# Mutating an antibody Fv against a YecA family protein

The target was a YecA family protein from Pseudomonadota, or possibly one domain of it: MFDDANGPKLIYSKYGGPIEEDGITVEVRIYRLETSNEWTLEVVDDTGTSTVWEGTFSSDREAFIEFKLTVEEEGMVTFLNDPLDSEVAPVVRH

Starting Fv, numbered sequentially along each chain: VH: QVQLQQSAAELARPGASVKMSCKASGYSLRKNAPHWIKQRPGQGLEWIGYIKLYDGKTEYNQKFRDKTTLTADKSSSTAYMQLSSLTSEDSAVYYCARLFSKGHTNSYWGQGTLVTVSA VL: QAVVTQESALTTSPGETVTLTCRSSTGAITYDHYLNWVQEKPDHLFTGLIGGTSNRYPGVPARFSGSLIGDKAALTITGAQTEDEAIYFCALRYNSGVVFGGGTKLTVL

This is the structural model for those sequences.
């Protein structure tokens, strides 16, 4: 974790981390600004393709449940880069 | 922007079958997992089931398991629902919807397909 | 089989705060139920409002908020507007599938 004296610090949830399912490994990132109670859910595949939920979550557990539901309904493949679907990548800041 | 476009209204006799479609458009080809929902006049919503477009796996409400068959065509981004052995209880508007979407998209509902079963 | 219960009707006025509730027959509503709130306007126009208990879908006005209160889920409209007159459904995901509440008809003056 980096700490930039010129920017706000991020707090990462313990619910995040590397997760492998269906032969696919992703990095689940659940984080909030130090000054905020709202959590962001981001999932990054092994090529660096990022999927970021546009909404926020009131708890880190709620964000993790959303990840699990997404995998249940769409499969881990939903996080992989597909040229036909590439327009859905949201902005990520660290 | 995801849209769900449903097929036209159906008029059918008791005992027949109807098959309706739900076509996804936009950028969610492999990510679309439409749920099917029934609404009878003056009644609430009943969940029928859903199908995952990427692998064709389904889940059904036990009440509808013998009534409905969900299928999908990934190449056309279209889900289908067949209702069999129709009775007057099957007269309703049927929706396809994204109820539990991955977080970059809205919850989207199709416009509904009216099924009228008339003796 | 779970039953999801909502108020059948509520009346409010423009500018007022109103809270709609959603209750599960199986016990307390938790985040594992992945609560959804859906608005139905005339001519079968359905719009998702809230997912995952409190997460507003994109484009949904900030006056809509979702929460858990005691054993129930709640949809709160802070500063109701006449355009908010609609039927509101909650949906809960159980292991056996999704169950909708009966819907709350909200009348705004």
């Amino acid at each position: 974790m980096f700490d930039d004296a010129n920017g706000p610090k991020l707090i990462y949830s313990k619910y995040g981390g590397p997760i492998e399912e269906d032969g696919i490994t992703v990095e689940v990132r659940i984080y909030r600004l130090e000054t905020s109670n709202e959590w962001t859910l981001e999932v990054v595949d092994d090529t660096g393709t990022s999927t970021v939920w546009e909404g926020t979550f009131s708890s880190d557990r709620e964000a993790f449940i959303e990840f699990k539901l997404t995998v249940e309904e769409e499969g881990m493949v939903t996080f992989l880069n597909d040229p036909l679907d590439s327009e859905v990548a949201p902005v990520v800041r660290h | 922007q995801v849209q769900l476009q449903q097929s036209a209204a159906e008029l059918a006799r008791p005992g027949a079958s109807v098959k309706m479609s739900c076509k996804a458009s936009g950028y969610s080809l492999r990510k679309n997992a439409p749920h099917w929902i029934k609404q009878r006049p003056g009644q609430g919503l009943e969940w029928i089931g859903y199908i995952k477009l990427y692998d064709g796996k389904t889940e059904y409400n036990q009440k509808f398991r013998d009534k409905t068959t969900l299928t999908a065509d990934k190449s056309s981004s279209t889900a289908y629902m067949q209702l069999s052995s129709l009775t007057s209880e099957d007269s309703a508007v049927y929706y396809c919807a994204r109820l539990f979407s991955k977080g970059h998209t809205n919850s989207y509902w199709g416009q509904g397909t009216l099924v009228t079963v008339s003796a | 089989q779970a039953v999801v219960t909502q108020e059948s009707a509520l009346t409010t006025s423009p500018g007022e705060t109103v809270t709609l509730t959603c209750r599960s027959s199986t016990g307390a509503i938790t985040y594992d139920h992945y609560l959804n709130w859906v608005q139905e306007k005339p001519d079968h126009l359905f719009t998702g409002l809230i997912g995952g208990t409190s997460n507003r879908y994109p484009g949904v006005p900030a006056r809509f908020s979702g929460s858990l209160i005691g054993d129930k889920a709640a949809l709160t409209i802070t500063g109701a507007q006449t355009e908010d007159e609609a039927i509101y459904f909650c949906a809960l995901r159980y292991n056996s599938g999704v169950v909708f509440g009966g819907g709350t008809k909200l009348t705004v003056l």

All structures and binding outcomes here were computed rather than measured.

## VH Arg30Gly and VL Gly52Tyr

VH Arg30Gly with VL Gly52Tyr was a heavy predicted loss for binding, and the starting design was kept. VH Arg30 had formed a salt bridge with target Asp82 and hydrogen bonds to the backbone of Val77 and Leu80, which require a side chain. VL Gly52 lay beside target Glu62, where tyrosine may not have fitted. The candidate could not be placed reliably on the target.

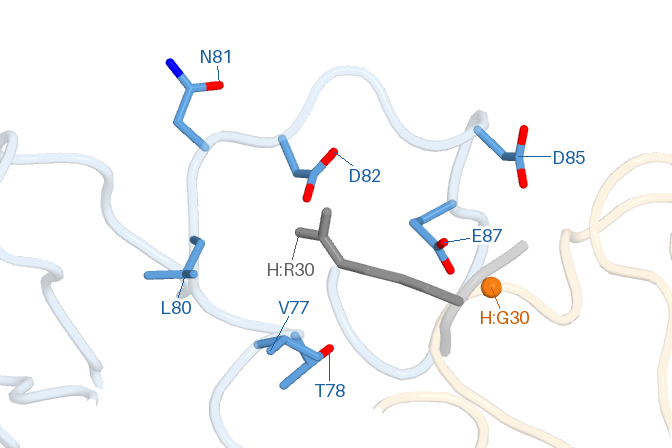
VH Arg30Gly near target Val77, Leu80 and Asp82, with the old side chain gray, the new one orange and target residues blue. Only one of the repeated predictions is pictured each time, with dashes for its possible hydrogen bonds; a bond that most other predictions lack is treated as absent in the text.

## VH Lys52Arg and VL Tyr31Met

The predicted verdict on VH Lys52Arg with VL Tyr31Met was stabilizing, and this became the working design. VH Lys52 had hydrogen-bonded to the backbone of target Glu72. Arginine kept that bond, reached the Val71 backbone and lay against Glu73 and Glu74, plausibly because its broad, positive guanidinium group suited this acidic stretch. VL Met31 preserved the tyrosine's contacts with target Glu62 and Ile65. Elsewhere, VH Ala33, Lys102 and His104 gained contacts.

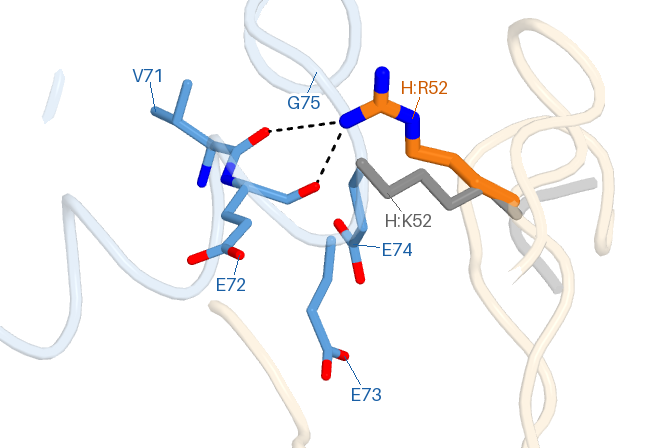
VH Lys52Arg beside target Val71, Glu72, Glu73 and Glu74.

## VL Met31Arg and Tyr34Arg

With VL Met31Arg and Tyr34Arg, the target was expected to be held more weakly, so neither was adopted. VL Arg31 left target Glu62 and Ile65 for Ser58. VL Arg34 retained the contact with target Leu69 and added salt bridges to Glu66 and Glu73 and a hydrogen bond to Thr70. However, the Fv shifted: VH His35 lost target Glu73, and VH Phe100 lost Leu69 and Glu73. The new charge pairs apparently did not repay that disruption.

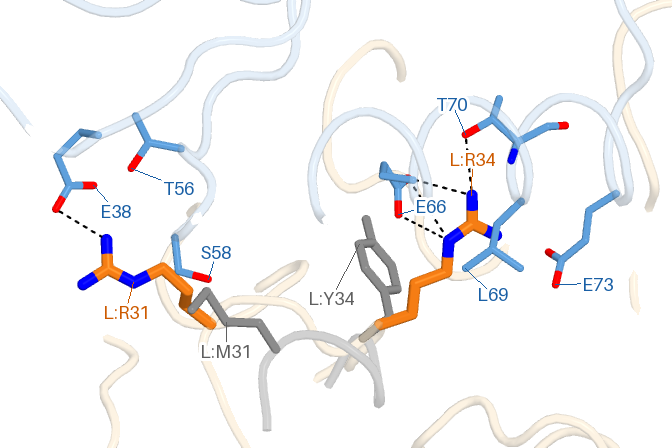
VL Met31Arg and Tyr34Arg near target Ser58, Glu66, Leu69 and Glu73, with the old binder laid onto the new pose.

## VL Asp32Thr and Asn55Ser

VL Asp32Thr and Asn55Ser made the modelled Fv bind worse and were dropped. VL Asp32 had paired with target Arg61, whereas neutral threonine only grazed Ile65. VL Asn55 had hydrogen-bonded to the backbone of target Gly55 and Thr56 and rested against Phe57. Serine, probably too short, barely reached that loop. Several VH contacts also disappeared.

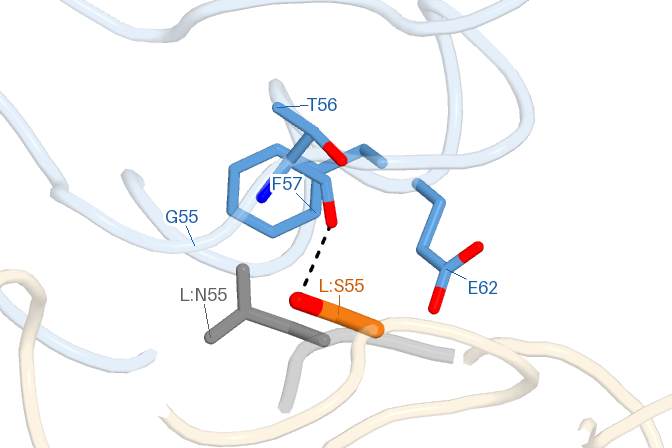
VL Asn55Ser beside target Gly55, Thr56 and Phe57.

## VH Phe100Leu, VH Lys102Pro and VL Asp32Gly

The candidate with VH Phe100Leu, VH Lys102Pro and VL Asp32Gly looked far worse than the working design in the prediction, and had no dependable docking position. VH Phe100 had covered target Leu69 and Glu73, while VH Lys102 had stretched along Trp53, Thr70, Glu74 and Thr78. Proline lacks that reach and constrains the backbone, and glycine at VL 32 could not pair with target Arg61. No single mutation could be blamed.

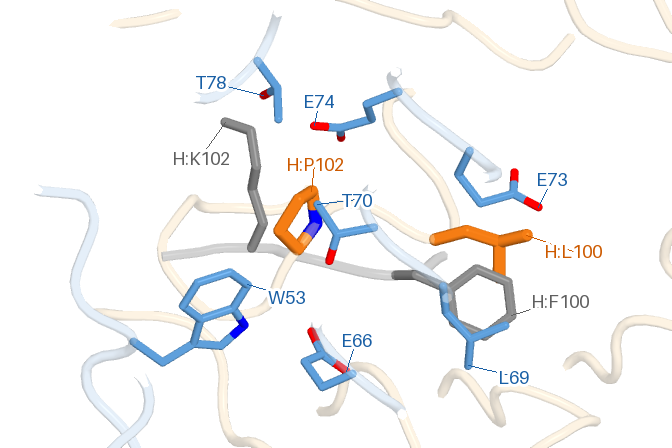
VH Lys102Pro and Phe100Leu near target Trp53, Leu69, Glu73 and Thr78.

## VL Asp32Glu, Arg56Tyr and Arg93Ala

VL Asp32Glu, Arg56Tyr and Arg93Ala together were a large computed loss, leaving the binding mode uncertain. Alanine could replace neither VL Arg93's salt bridge to target Glu73 nor its contact with Leu69. Glutamate at VL 32 kept the charge that faced target Arg61 but lengthened the side chain. VL Arg56 had only brushed target Gly55, so the lost salt bridge at VL 93 was a plausible, unproven cause.

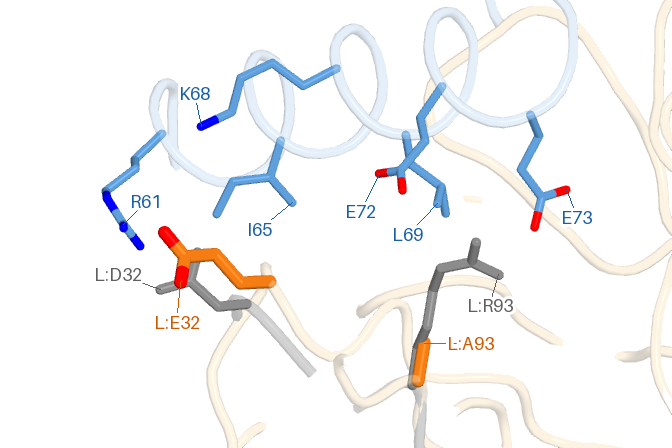
VL Arg93Ala and Asp32Glu near target Arg61, Leu69 and Glu73, with the candidate laid onto the earlier pose.

## VH Arg30Trp, VH Tyr50Val and VL Gly51Asp

VH Arg30Trp, VH Tyr50Val and VL Gly51Asp were predicted to be strongly destabilizing, and no trustworthy complex emerged. In the working design, VH Arg30 paired with target Asp82 and Asp85, which uncharged tryptophan could not do. VH Tyr50 had only skimmed target Glu72 and Glu73. The framework mutation at VL 51 introduced an acid near target Glu62, possibly adding repulsion.

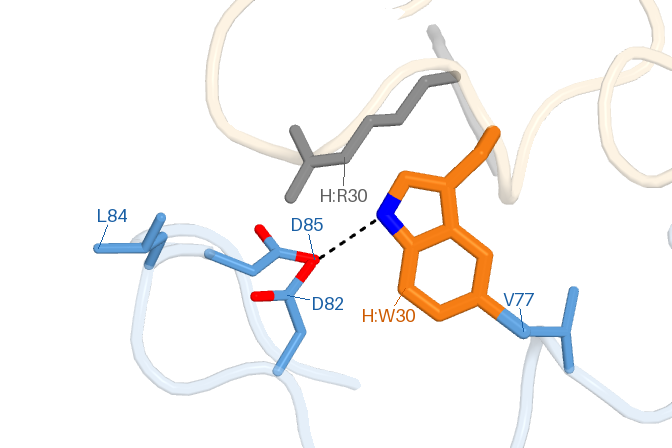
VH Arg30Trp beside target Asp82, Leu84 and Asp85.

## VH Tyr54Phe and VL Thr53Asn

Had VH Tyr54Phe and VL Thr53Asn been adopted, the predicted hold on the target would have weakened. VH Phe54 kept the tyrosine's contact with target Val77 and also met Glu74 and Gly75. VL Asn53, however, lost the backbone hydrogen bond from Thr53 to target Glu62, and VL Asn55 lost its bond to the target Gly55 backbone. This suggested that the cost lay in a disturbed CDR-L2 loop.

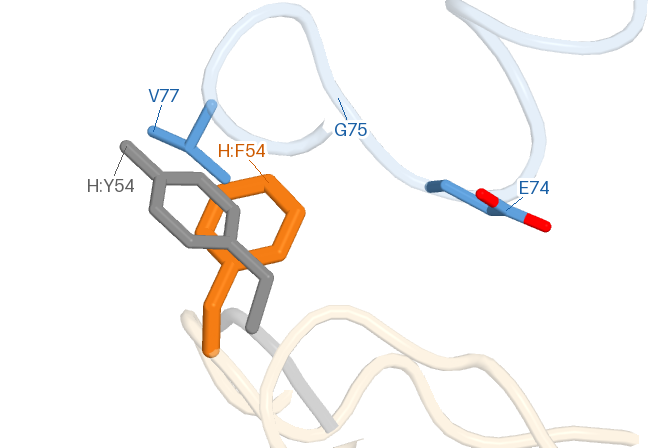
VH Tyr54Phe beside target Glu74, Gly75 and Val77.

## VH His104Thr, VL Met31Glu and VL Tyr34Ile

VH His104Thr, VL Met31Glu and VL Tyr34Ile made the Fv bind better in the model, and all were carried forward. VL Glu31 exchanged methionine's contacts with target Glu62 and Ile65 for a hydrogen bond to Ser59 and contact with Arg61, a basic residue that could welcome an acid. VL Ile34 still met target Leu69, and VL Thr53 gained a hydrogen bond to Glu62. VH Thr104 gave up histidine's contact with target Glu54 and only grazed Val52, so the gain more likely came from VL.

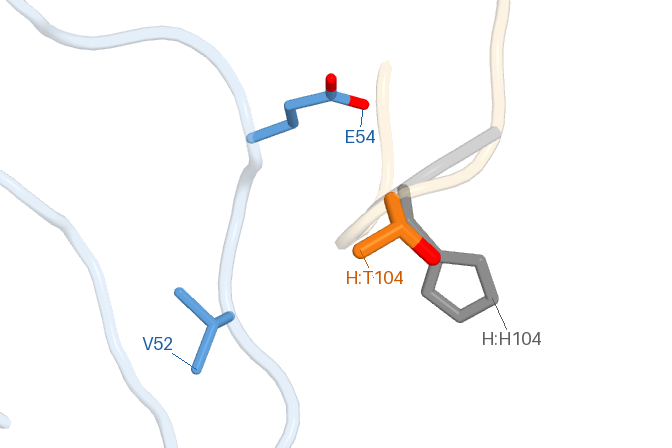
VH His104Thr near target Val52 and Glu54.

## VH Ser101Gly and VL Glu31Thr

VH Ser101Gly with VL Glu31Thr looked like a much poorer predicted binder than the working design, with no reliable placement. Threonine removed the charge and reach with which VL Glu31 had approached target Ser59 and Arg61. Since earlier designs had docked with uncharged residues there, charge alone was an incomplete explanation. VH Ser101 had only lightly touched target Trp53, Glu66 and Thr70, but glycine may have loosened CDR-H3.

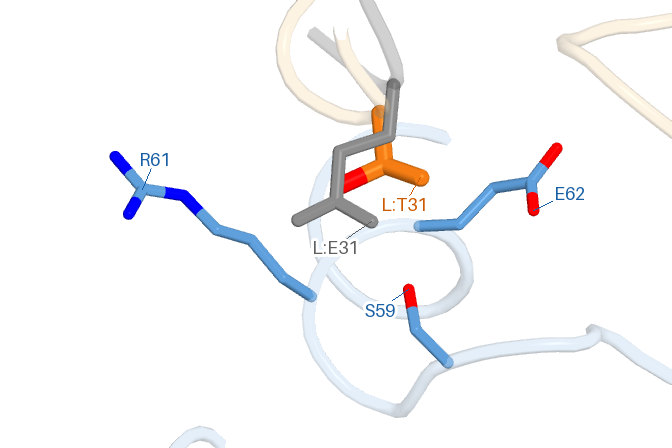
VL Glu31Thr beside target Ser59, Arg61 and Glu62.

## VH Asn32His and Phe100Leu

VH Asn32His with Phe100Leu was a large predicted win and became the working design. VH Asn32 had scarcely reached target Glu74, whereas histidine lay against it and formed a hydrogen bond. VH Leu100 kept phenylalanine's contacts with target Leu69 and Glu73, so an aromatic ring was evidently unnecessary, and leucine was unlikely to explain the earlier failure by itself. VH Lys102 gained target Thr78 and Phe79, and VL Glu31 formed a salt bridge with Arg61, although VL Ile34 lost Leu69.

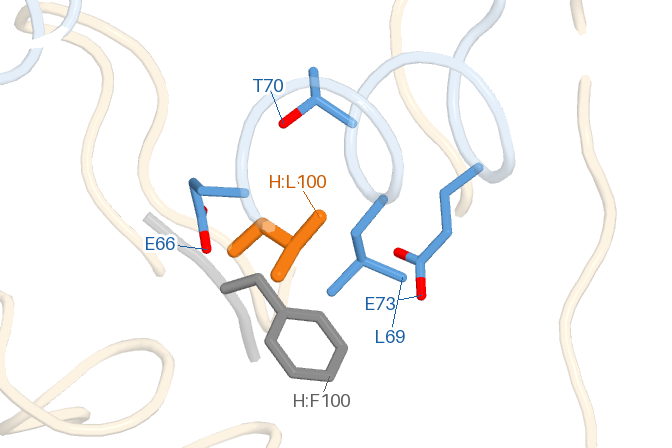
VH Phe100Leu beside target Leu69, Thr70 and Glu73.

## VH Arg30Ile, VL Asn95Ser and VL Val98Trp

The computed verdict on VH Arg30Ile, VL Asn95Ser and VL Val98Trp was destabilizing, and they were set aside. VL Trp98 reached target Leu69 and hydrogen-bonded to Glu73, where valine had made no lasting contact. VL 95 stayed clear of the target with either residue. VH Ile30 lost arginine's salt bridge to target Asp82 and its contact with Leu84, which probably outweighed the tryptophan's gains.

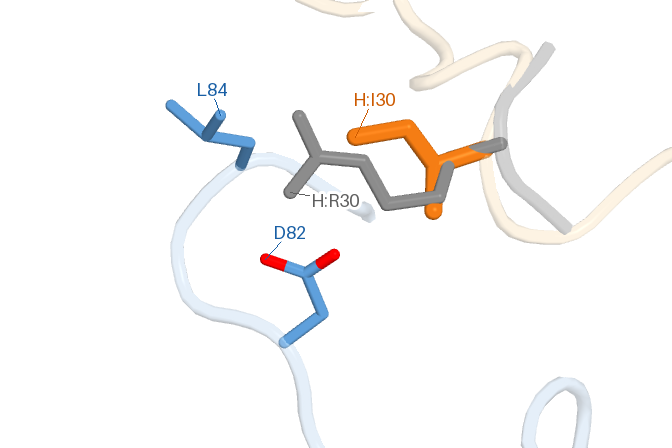
VH Arg30Ile near target Asp82 and Leu84.

## VH Arg30Ile and Thr105Arg

With VH Arg30Ile and Thr105Arg, the target was expected to be held far more weakly, and the arrangement of the complex was uncertain. Isoleucine again removed the charge facing target Asp82. VH Thr105 had made no persistent target contact, so any harm from arginine may have been indirect, perhaps through the shape of CDR-H3.

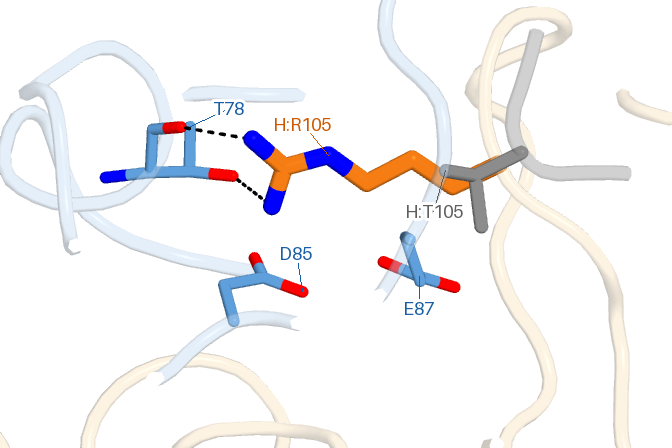
VH Thr105Arg with target Thr78, Asp85 and Glu87.

## VH Arg30Ile, VH Thr105Arg and VL Val98Trp

VH Arg30Ile, VH Thr105Arg and VL Val98Trp made the modelled Fv bind much worse than the working design. Adding tryptophan to the previous pair restored a defined complex, with VL Trp98 hydrogen-bonded to target Glu73. Yet VH Ile30 only brushed target Asp82, and VH Arg105 found no partner. VH Leu100, Ser101 and Lys102 lost contacts with target Glu73, Trp53 and Thr51, respectively, consistent with a disturbed CDR-H3.

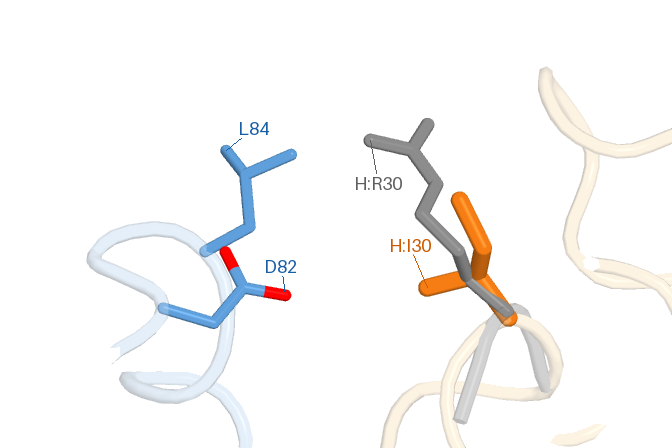
VH Arg30Ile beside target Asp82 and Leu84.

## VH Tyr54Met, VH Gly103Lys and VL Pro58Ala

The candidate with VH Tyr54Met, VH Gly103Lys and VL Pro58Ala looked far weaker in the prediction and could not be docked with confidence. VH Gly103 had lain along target residues Thr51 to Glu54, where lysine may have lacked room. The other mutations removed the rings that rested on target Val77 (VH Tyr54) and Glu54 (VL Pro58). Their separate costs were unknown.

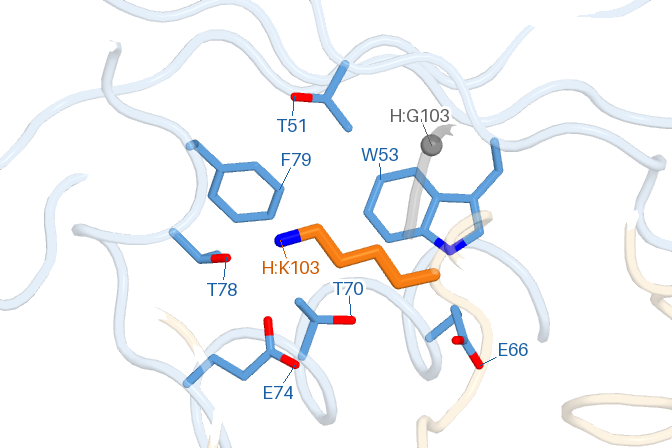
VH Gly103Lys near target Thr51, Trp53 and Glu66, with the candidate laid onto the earlier pose.

## VH Ser28Arg, VH Tyr54Gly and VL Thr53Ser

VH Ser28Arg, VH Tyr54Gly and VL Thr53Ser amounted to a predicted loss. VH Arg28 formed a salt bridge with target Glu87, where serine had only grazed Asp85, and VL Ser53 kept the backbone bond to Glu62. However, VH Gly54 left target Val77 uncovered, and VH Lys102 lost Phe79. A peripheral salt bridge seemingly could not replace that hydrophobic contact.

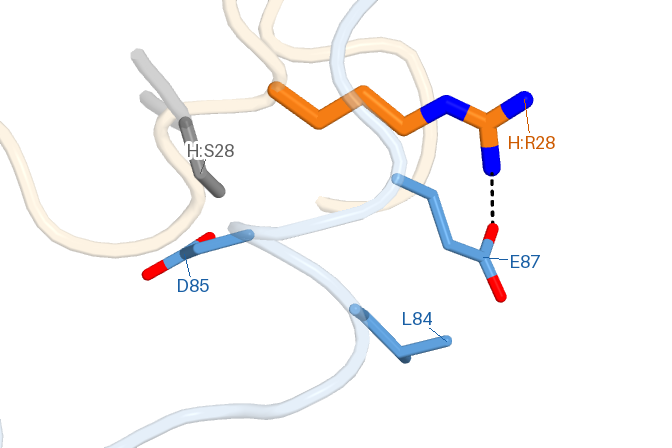
VH Ser28Arg near target Leu84, Asp85 and Glu87.

## VL Gly51Glu, Ser54Lys and Arg56Ala

VL Gly51Glu, Ser54Lys and Arg56Ala were computed to be severely destabilizing. VL Glu51 sat close to the like charge of target Glu66. VL Lys54 paired with target Glu38 but gave up serine's hydrogen bonds to Ser58 and Glu62, while VL Ala56 lost only a faint contact. Despite some new VH contacts, the salt bridge from VH Arg98 to target Glu74 broke. Repulsion and lost hydrogen bonds probably both contributed.

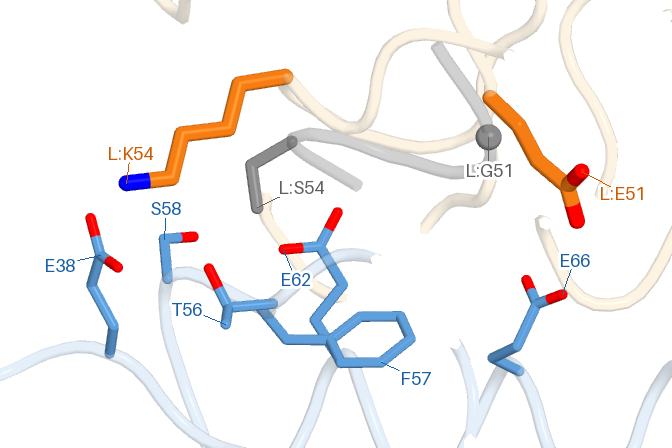
VL Ser54Lys and Gly51Glu near target Glu38, Ser58, Glu62 and Glu66.

## VH Thr105Arg and VL Arg93Leu

Had VH Thr105Arg and VL Arg93Leu been adopted, the expected hold would have been far weaker, and no convincing complex was obtained. VL Arg93 had paired with target Glu72 and Glu73 while leaning on Leu69. Leucine could offer only the hydrophobic part of that role. VH Thr105 had no steady partner to lose, but every candidate with arginine there fared much worse, so either mutation could have been responsible.

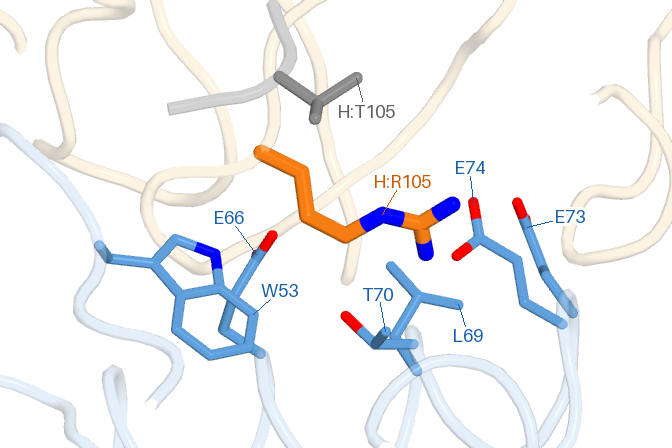
VH Thr105Arg with target Trp53, Glu66, Thr70 and Glu73, the candidate laid onto the earlier pose.

## The final design

The best design carried VH Asn32His, Lys52Arg, Phe100Leu and His104Thr, with VL Tyr31Glu (by way of methionine) and Tyr34Ile. It was predicted to bind far better than the start, through a confidently modelled interface.

Final Fv: VH: QVQLQQSAAELARPGASVKMSCKASGYSLRKHAPHWIKQRPGQGLEWIGYIRLYDGKTEYNQKFRDKTTLTADKSSSTAYMQLSSLTSEDSAVYYCARLLSKGTTNSYWGQGTLVTVSA VL: QAVVTQESALTTSPGETVTLTCRSSTGAITEDHILNWVQEKPDHLFTGLIGGTSNRYPGVPARFSGSLIGDKAALTITGAQTEDEAIYFCALRYNSGVVFGGGTKLTVL

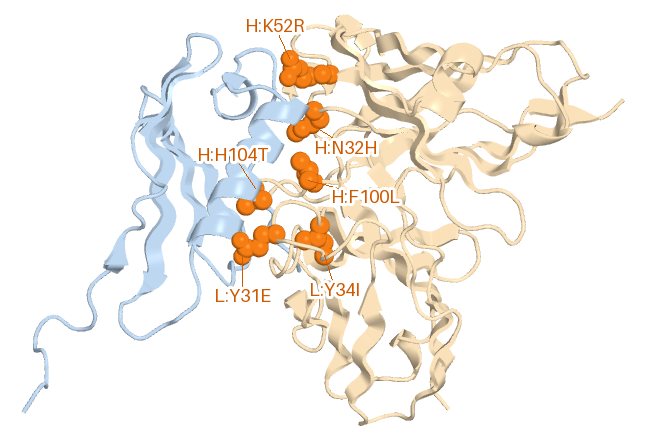
The final complex, with the target pale blue, the Fv pale orange and side chains that differ from the start as orange spheres.

## What this target wanted from a binder

Because mutations always came in groups, individual preferences remained inferences. The predictions favored basic side chains and hydrogen-bond donors around target Glu72, Glu73 and Glu74, supplied by VH His32, His35, Arg52 and Arg98 and by VL Arg93. Target Asp82 and Asp85 were matched by VH Arg30 and Lys31, while target Arg61 called for acids, VL Glu31 and Asp32.

The predictions also favored hydrophobic cover from VH Leu100 on target Leu69 and VH Tyr54 on Val77, with the long VH Lys102 reaching Trp53, Thr78 and Phe79. Compact polar residues, VL Thr53, Ser54 and Asn55, suited the target's loop from Gly55 to Ser58 and nearby Glu62.

The changes to avoid were removing arginine from VH 30 or VL 93, placing an acid at VL 51, enlarging the glycines at VL 52 or VH 103, and putting arginine at VH 105. Although the target was acidic, new salt bridges did not improve predicted binding in candidates that gave up established contacts.